# Fitting an antibody Fv to the ParE toxin of Maricaulis

A phenylalanine sits in a surface loop of the Maricaulis ParE toxin, between a proline and a glutamate, offering an aromatic ring right beside a negative charge. This loop was the centre of the site addressed by an antibody Fv. All structures and binding effects described here came from computation, not measurement.

Target sequence: MFQLVLTRPALDDLDHIARYIYTETGSIAAAQGFLEKLLARSRSMAASPFELGRPREELGPGIRSSVVGNYLIMTRYQGDVLLVLRYVEGHRALAHLLDEPPDP

Starting Fv: VH: EVQLLESGGGLEQPGGSLRLSCVVSGFTFSNYAMNWVRQAPGKGLEWVAIITPTRSKIYHADSVKGRFTISRDDSKNTLFLQMNNLRAEDTAVYYCTTQMNLDDYPTLAFWGQGTLVTVSS VL: DIVMTQSPLSLPVSPGEPASISCRSTQSLLFYDINLLDWYLQKPGQSPQLLIYLASNRYSGVPDRFSGSGSGTYFTLKISRVEAEDFGVYYCVQLLQAPLTFGQGTKLEIK

Predicted starting complex, target first:
């Protein structure tokens, strides 16, 4: 089991995604439903005894990505913590997304 | 080409010690969890231990806890199993195996040829 | 610990005939919507080799006569037409949690 921790950029990503889906669909339920998919996957990853996701060593040590729909969950495993760095739309260039560390 | 090469097996007496090594090539070793799995003569497969890429999790089977220690040296692409206080029931072929994440989920994709450990008085 | 039970333990078949092997777990292997169950073949004198991952996906290079199915606690490996190179011992394994646990093995042997 890992402790799940979301960074501030990851929390901001969730807010952005929710607003985007609401703008596109007019539905709060659709927006909340997809956020729950991302959060449920994140909680499930933390409950696994294993490090899940595709390695992304080009972005830094211990960085991995996991696919949910058209989005990626970008993570770092660090001790007993699973840190969610970002929630990003797939196919974006990843090289620049993690250039700035999360602010407290 | 992926290669996993176990070594360090042999004949030992009960109470003795052995250290197994597994040298890996053909992929970035530090990205993947590594396991030891053993097979007693004429028997099925039994998981022994796992060490994760960041060493965040190390697990040992109850049958070997306190006696065996899995470790890794990423600079040498080598997995180890230190086996202390050996017992006759530890007699087996020991395989190292790489836990790959296919479609983001773990699987034991690559296996070495195995090294035989025999414990007898 | 999750106990994995294979059936049958021995399966004599003639080349060209179909084969079916089952694997049952004492608890669900669903991780969200994915089944964390693999199938392996160990040919005589060789190391185990991966055939099927995540219950139903054929690993690279595995012939399409092999198929996996099932969900939750019950899984099946099928061979539509057994070939000479298919004989050996088949294992299922769960990768949901440590300890990783294997079924007892099913020996596919010439009838």
């Amino acid at each position: 089991m890992f402790q799940l921790v979301l960074t501030r950029p990851a929390l901001d990503d969730l807010d952005h995604i929710a607003r985007y889906i609401y703008t596109e669909t007019g539905s709060i339920a659709a927006a909340q439903g997809f956020l729950e998919k991302l959060l449920a996957r994140s909680r499930s990853m933390a409950a696994s005894p294993f490090e899940l996701g595709r390695p992304r060593e080009e972005l830094g040590p211990g960085i991995r990505s996991s696919v949910v729909g058209n989005y990626l969950i970008m993570t770092r495993y660090q001790g007993d913590v699973l840190l969610v760095l970002r929630y990003v739309e797939g196919h974006r260039a990843l090289a620049h997304l993690l250039d700035e560390p999360p602010d407290p | 080409e992926v290669q996993l090469l176990e070594s360090g097996g042999g004949l030992e007496q009960p109470g003795g010690s052995l250290r197994l090594s597994c040298v890996v090539s053909g992929f970035t070793f530090s990205n993947y969890a590594m396991n030891w799995v053993r097979q007693a003569p004429g028997k099925g497969l039994e998981w022994v231990a796992i060490i994760t890429p960041t060493r965040s999790k190390i697990y040992h089977a109850d049958s070997v806890k306190g006696r065996f220690t899995i470790s890794r040296d990423d600079s040498k692409n080598t997995l180890f199993l230190q086996m202390n206080n050996l017992r006759a029931e530890d007699t087996a072929v020991y395989y190292c195996t790489t836990q790959m994440n296919l479609d983001d989920y773990p699987t034991l994709a690559f296996w070495g040829q195995g090294t035989l450990v025999t414990v007898s008085s | 610990d999750i106990v994995m039970t294979q059936s049958p333990l021995s399966l004599p078949v003639s080349p060209g005939e179909p084969a079916s092997i089952s694997c049952r777990s004492t608890q669900s292997l669903l991780f969200y919507d994915i089944n964390l169950l693999d199938w392996y073949l160990q040919k005589p004198g060789q190391s185990p080799q991966l055939l099927i991952y995540l219950a139903s996906n054929r690993y690279s290079g595995v012939p399409d006569r092999f198929s996996g199915s099932g969900s939750g606690t019950y899984f099946t490996l099928k061979i539509s037409r057994v070939e000479a190179e298919d004989f050996g011992v088949y294992y299922c394994v769960q990768l949901l949690q440590a300890p990783l646990t294997f079924g007892q093995g099913t020996k596919l042997e010439i009838k």

Numbering is sequential along each chain. Antibody residues are marked VH or VL, and unmarked residues belong to the toxin. The starting Fv served as the first lead.

## VH Thr52Arg/Lys57Arg

The first step changed CDR-H2 with VH Thr52Arg/Lys57Arg, and the predicted outcome was a steep decline in binding. No reliable complex emerged. VH Thr52 had hydrogen-bonded to Glu51, while VH Lys57 had reached the Met1 backbone, Phe2 and Asp80. Arginine suits acidic partners in principle, but these bulkier side chains may not have fitted.

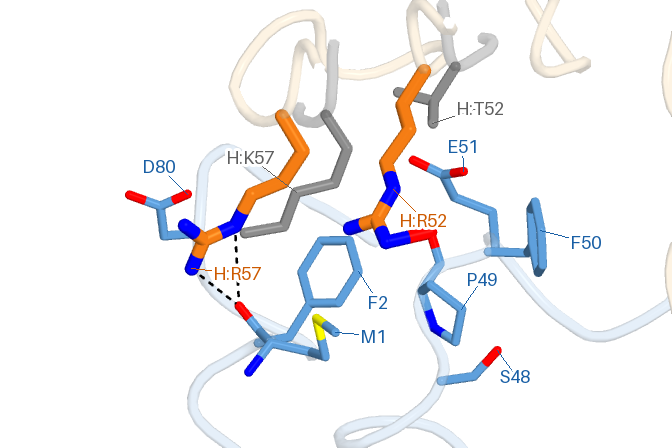
VH Thr52Arg/Lys57Arg near Met1, Glu51 and Asp80, with old side chains gray, new ones orange and toxin residues blue. Dashes in these pictures mark polar contacts in a single prediction; some don't hold up in repeat predictions, and the text doesn't count them.

## VH Asn31Asp with VL Leu100Trp

What VH Asn31Asp with VL Leu100Trp did in the model was sharply reduce binding. VH Asn31 had rested against Pro55 and Glu57, and VL Leu100 against Phe50. With no dependable structure to inspect, charge repulsion from Glu57 and crowding at Phe50 both remained plausible.

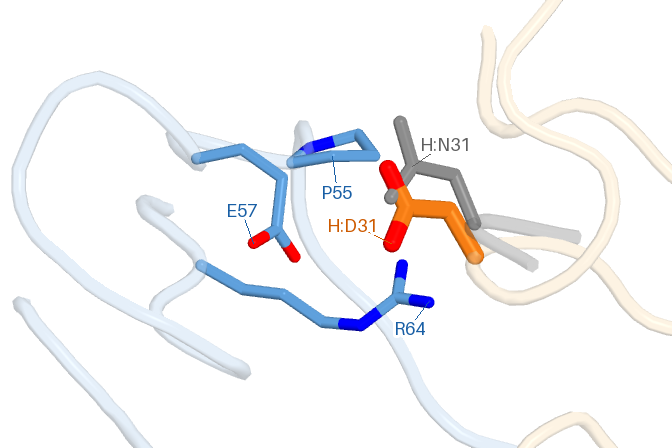
VH Asn31Asp with Pro55, Glu57 and Arg64.

## VL Asp33Asn/Leu95Phe

The VL Asp33Asn/Leu95Phe replacements were neutral for predicted affinity and were not kept. VL position 33 made no persistent contact in either form, and VL position 95 only grazed Phe50 before and after. Both seemed too peripheral for these changes to register.

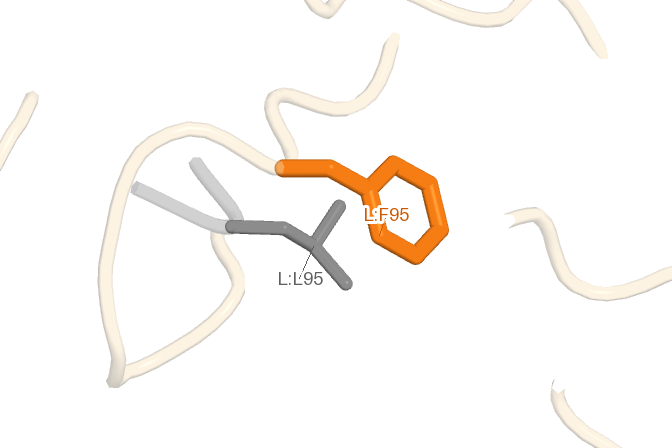
VL Leu95Phe, with no toxin residue near enough to draw.

## VH Gln99Phe

For VH Gln99Phe, in CDR-H3, binding was expected to be stronger than the current lead's. Both side chains lay against Phe50, but an aromatic ring probably made a better partner than a polar amide. VH Pro106 also met Phe50, and VH Asn101 traded its hydrogen bond to the Gly53 backbone for one to Arg64. This became the current lead.

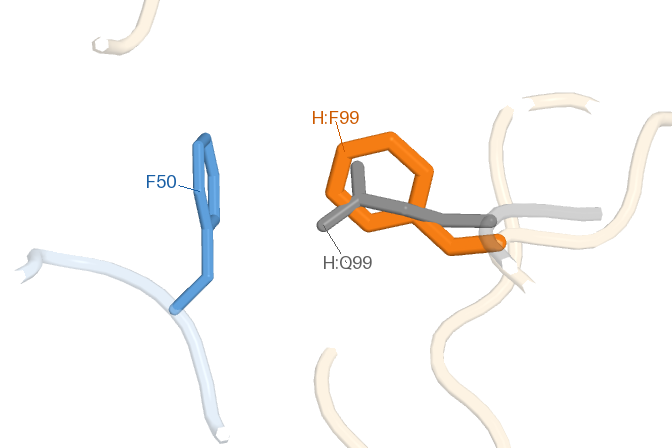
VH Gln99Phe beside Phe50.

## VH Pro53Phe/Tyr59Asp

One would expect VH Pro53Phe/Tyr59Asp to bind about as tightly as the current lead, which stayed in place. The new ring reached beyond Glu51 to Gly62, Arg64 and Tyr77. However, VH Asp59 gave up the tyrosine's contact with Pro49, and VH Ser56 lost its hydrogen bond to Glu51. Gains and losses may have cancelled.

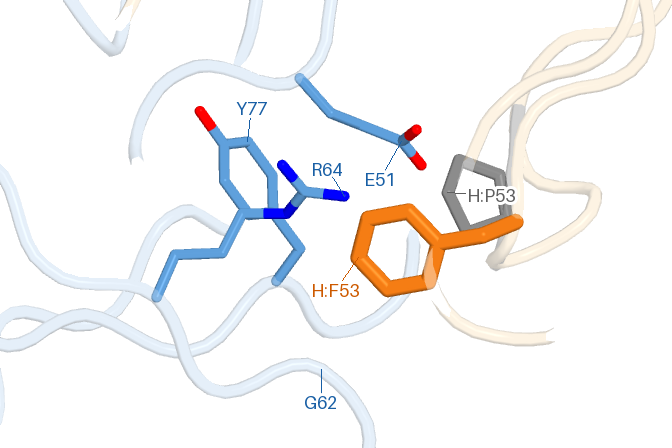
VH Pro53Phe among Glu51, Gly62, Arg64 and Tyr77.

## VH Thr52Tyr/Tyr59Val

For VH Thr52Tyr/Tyr59Val, the computed result was a loss of binding relative to the current lead. VH Tyr52 kept contact with Glu51 and hydrogen-bonded to its backbone, but VH Val59 fell short of Pro49. VH Ile50 also left Phe50, and VH Pro53 left Glu51, suggesting that the pair had unsettled CDR-H2.

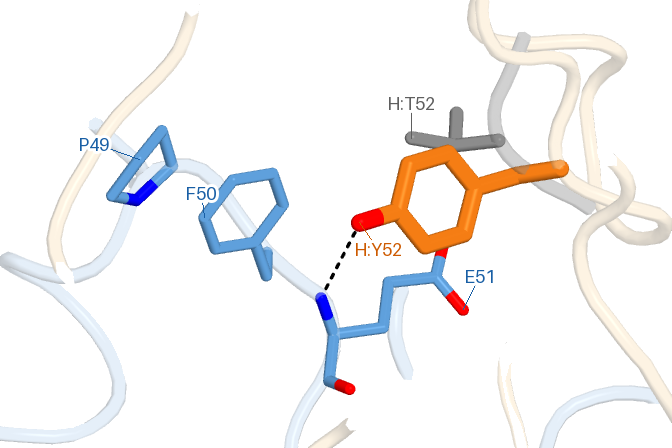
VH Thr52Tyr near Pro49, Phe50 and Glu51.

## VH Pro106Leu

The next step was VH Pro106Leu, and the predicted outcome was essentially no change. Leucine covered Phe50 and Leu52 as proline had, while the hydrogen bonds of VH Asn101 rearranged. Either nonpolar side chain apparently served, and proline was retained.

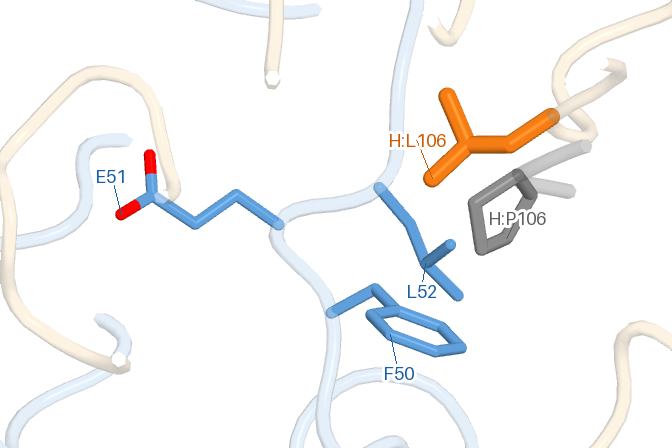
VH Pro106Leu alongside Phe50, Glu51 and Leu52.

## VH Tyr32His/Thr54Val

VH Tyr32His/Thr54Val cut predicted binding severely, leaving no trustworthy pose. VH Tyr32 had lain on Pro55, and VH Thr54 had bonded to Glu51 through both backbone and side chain. Valine has threonine's shape without its hydroxyl, so it may have stranded the carboxylate, although the histidine could also have contributed.

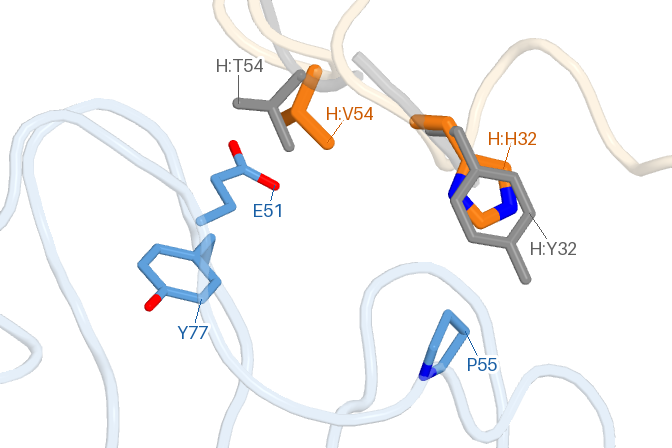
VH Tyr32His/Thr54Val with Glu51, Pro55 and Tyr77.

## VH Thr28Glu/Asn31Lys

The VH Thr28Glu/Asn31Lys replacements greatly reduced modelled affinity, and the Fv could not be placed with confidence. In the current lead, VH Thr28 hydrogen-bonded to Glu57, while VH Asn31 touched Pro55 and bonded to Arg64 through its backbone. Glutamate near Glu57, or lysine near Arg64, could have brought like charges together.

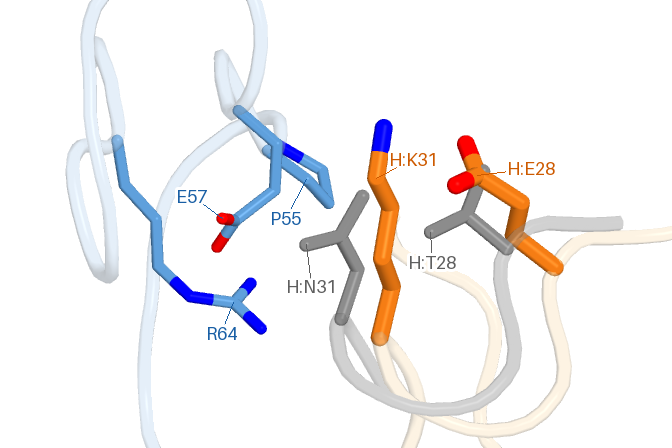
VH Thr28Glu/Asn31Lys near Pro55, Glu57 and Arg64.

## VH Phe99Tyr/Asp104Glu

For VH Phe99Tyr/Asp104Glu, we would expect binding far weaker than the current lead's. No convincing arrangement was found. VH Asp104 had nestled against Gly53 and Ser66, bonding to the Gly53 and Val67 backbones. An extra methylene might have spoiled that geometry, or the new hydroxyl might have been unwelcome beside Phe50.

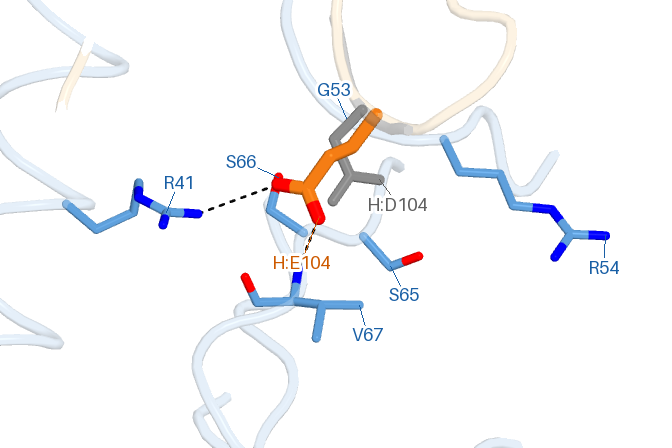
VH Asp104Glu with Gly53, Ser66 and Val67.

## VL Ala98Tyr

One would expect VL Ala98Tyr, in CDR-L3, to bind more weakly than the current lead. Tyrosine settled onto Pro49 and Phe50, which alanine had only brushed. But VH Ile50 lost Phe50, and VH Thr52 and VH Thr54 lost contacts with Glu51. The large ring seemed to gain its place at the expense of CDR-H2.

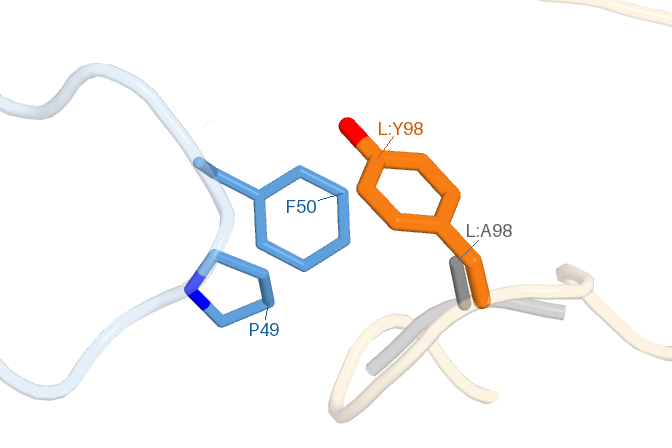
VL Ala98Tyr beside Pro49 and Phe50.

## VH Lys57Met

For VH Lys57Met, the result was a predicted loss in binding. Methionine shifted to Pro49 and Phe50, abandoning Phe2, the hydrogen bond to the Met1 backbone and the salt bridge with Asp80. The new hydrophobic contact apparently could not make up for lysine's charged tip.

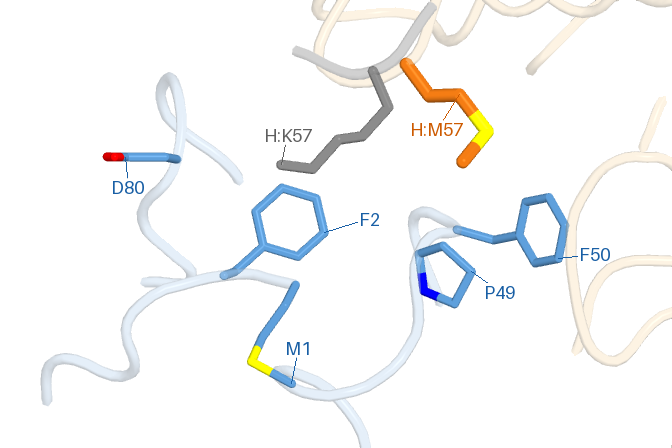
VH Lys57Met with Met1, Phe2, Pro49, Phe50 and Asp80.

## VH Asn31Ser with VL Leu95Asn

This step combined VH Asn31Ser with VL Leu95Asn, and the predicted outcome was an improvement in binding. Serine preserved the Pro55 contact and the backbone bond to Arg64, and added a hydrogen bond to Glu57. VL Asn95, like the leucine, hardly reached Phe50. The new bond was an attractive explanation, but neither replacement was tested alone. Both entered the current lead.

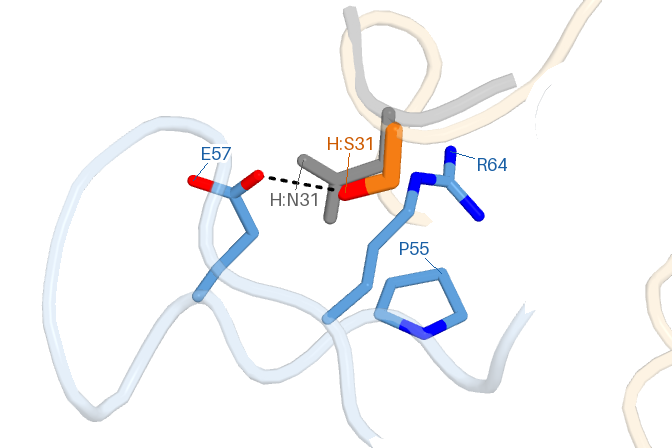
VH Asn31Ser with Pro55, Glu57 and Arg64.

## VL Gln97Leu/Ala98Asn

VL Gln97Leu/Ala98Asn drastically lowered computed binding, and no credible complex remained. VL Gln97 had only skirted Pro49 and Phe50, whereas VL Ala98 rested on Phe50 in the current lead. A polar amide may have suited that ring poorly, or the pair may have altered the shape of CDR-L3.

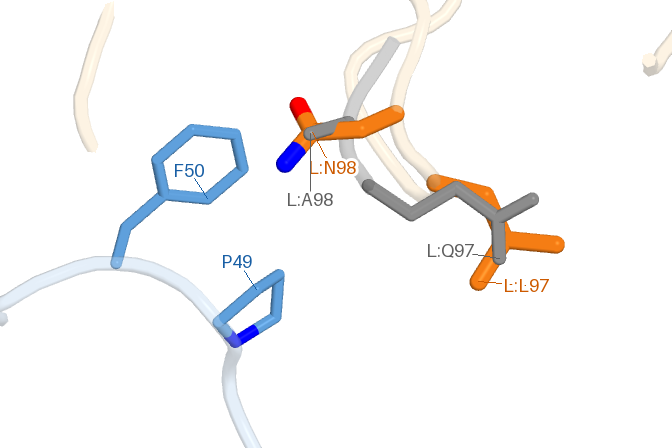
VL Gln97Leu/Ala98Asn near Pro49 and Phe50.

## VH Thr107Ser with VL Ala98Pro

VH Thr107Ser with VL Ala98Pro enhanced predicted affinity. Proline extended alanine's contact with Phe50 to include Pro49, although VH Ser56 let go of Phe2 and Glu51. VH position 107 had no lasting toxin contact either way. A compact nonpolar ring plausibly fitted where tyrosine had been too large, though an indirect effect of the serine could not be excluded. Both were carried forward.

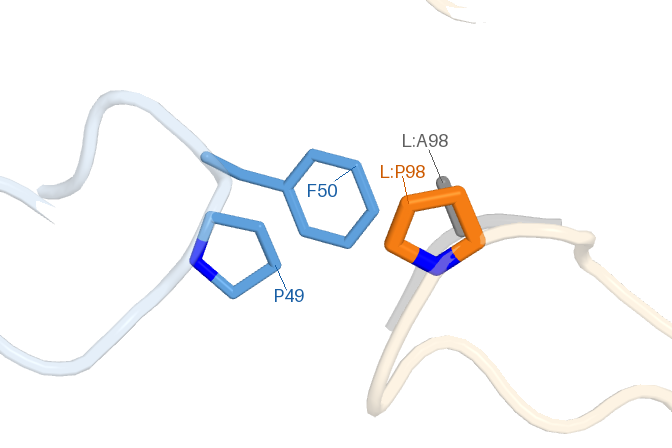
VL Ala98Pro beside Pro49 and Phe50.

## VH Asp104Ser

For VH Asp104Ser, binding was expected to be weaker than the current lead's. Serine kept the backbone-to-backbone bond with Gly53, but lost the packing against Gly53 and Ser66 and the bond to Val67. It was probably too short, and renewed CDR-H2 hydrogen bonds to Glu51 did not compensate.

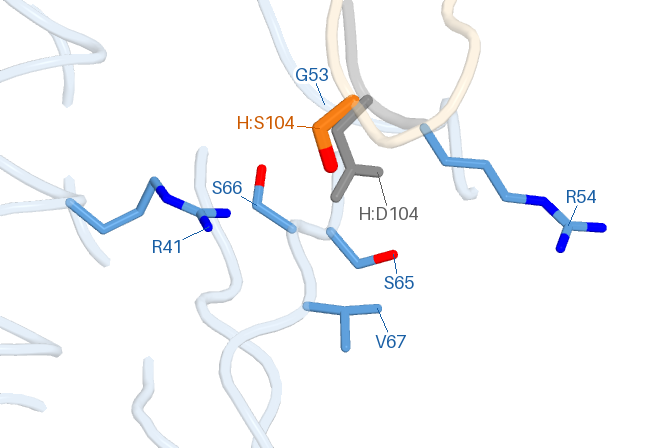
VH Asp104Ser with Gly53, Ser66 and Val67.

## The resulting Fv

The best design overall carried VH Asn31Ser/Gln99Phe/Thr107Ser and VL Leu95Asn/Ala98Pro. It was predicted to bind far better than the starting Fv, with a confidently modelled interface.

Final Fv: VH: EVQLLESGGGLEQPGGSLRLSCVVSGFTFSSYAMNWVRQAPGKGLEWVAIITPTRSKIYHADSVKGRFTISRDDSKNTLFLQMNNLRAEDTAVYYCTTFMNLDDYPSLAFWGQGTLVTVSS VL: DIVMTQSPLSLPVSPGEPASISCRSTQSLLFYDINLLDWYLQKPGQSPQLLIYLASNRYSGVPDRFSGSGSGTYFTLKISRVEAEDFGVYYCVQNLQPPLTFGQGTKLEIK

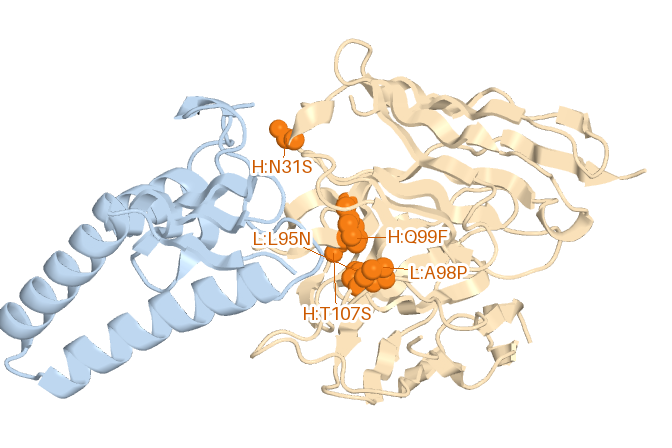
The whole final complex, with the toxin pale blue, the Fv pale orange and side chains that differ from the start as orange spheres.

## What the toxin wants from a binder

The predictions favored a close-fitting nonpolar surround for Pro49, Phe50 and Leu52. Phenylalanine at VH position 99 was the clearest single gain, and it shared Phe50 with VH Ile50, VH Pro106, VL Pro98 and VL Leu100. Leucine served equally at VH position 106, whereas VL position 98 seemed to need something compact and nonpolar.

Around that patch, the models favored polar groups of the right reach: VH Thr54 for Glu51, VH Ser31 for Glu57, VH Asn101 for the toxin loop's backbone and Arg64, VH Lys57 for Met1 and Asp80, and VH Asp104 for the Gly53 and Val67 backbones.

They argued most directly against tyrosine at VL position 98, removing the charge of VH Lys57 and shortening VH Asp104. Bulk at VH position 52, charge at VH position 31 and loss of the VH Thr54 hydroxyl also looked best avoided, though these were seen only in paired replacements. Added contact tended not to help when it came at the cost of the existing hold on Phe50 and Glu51.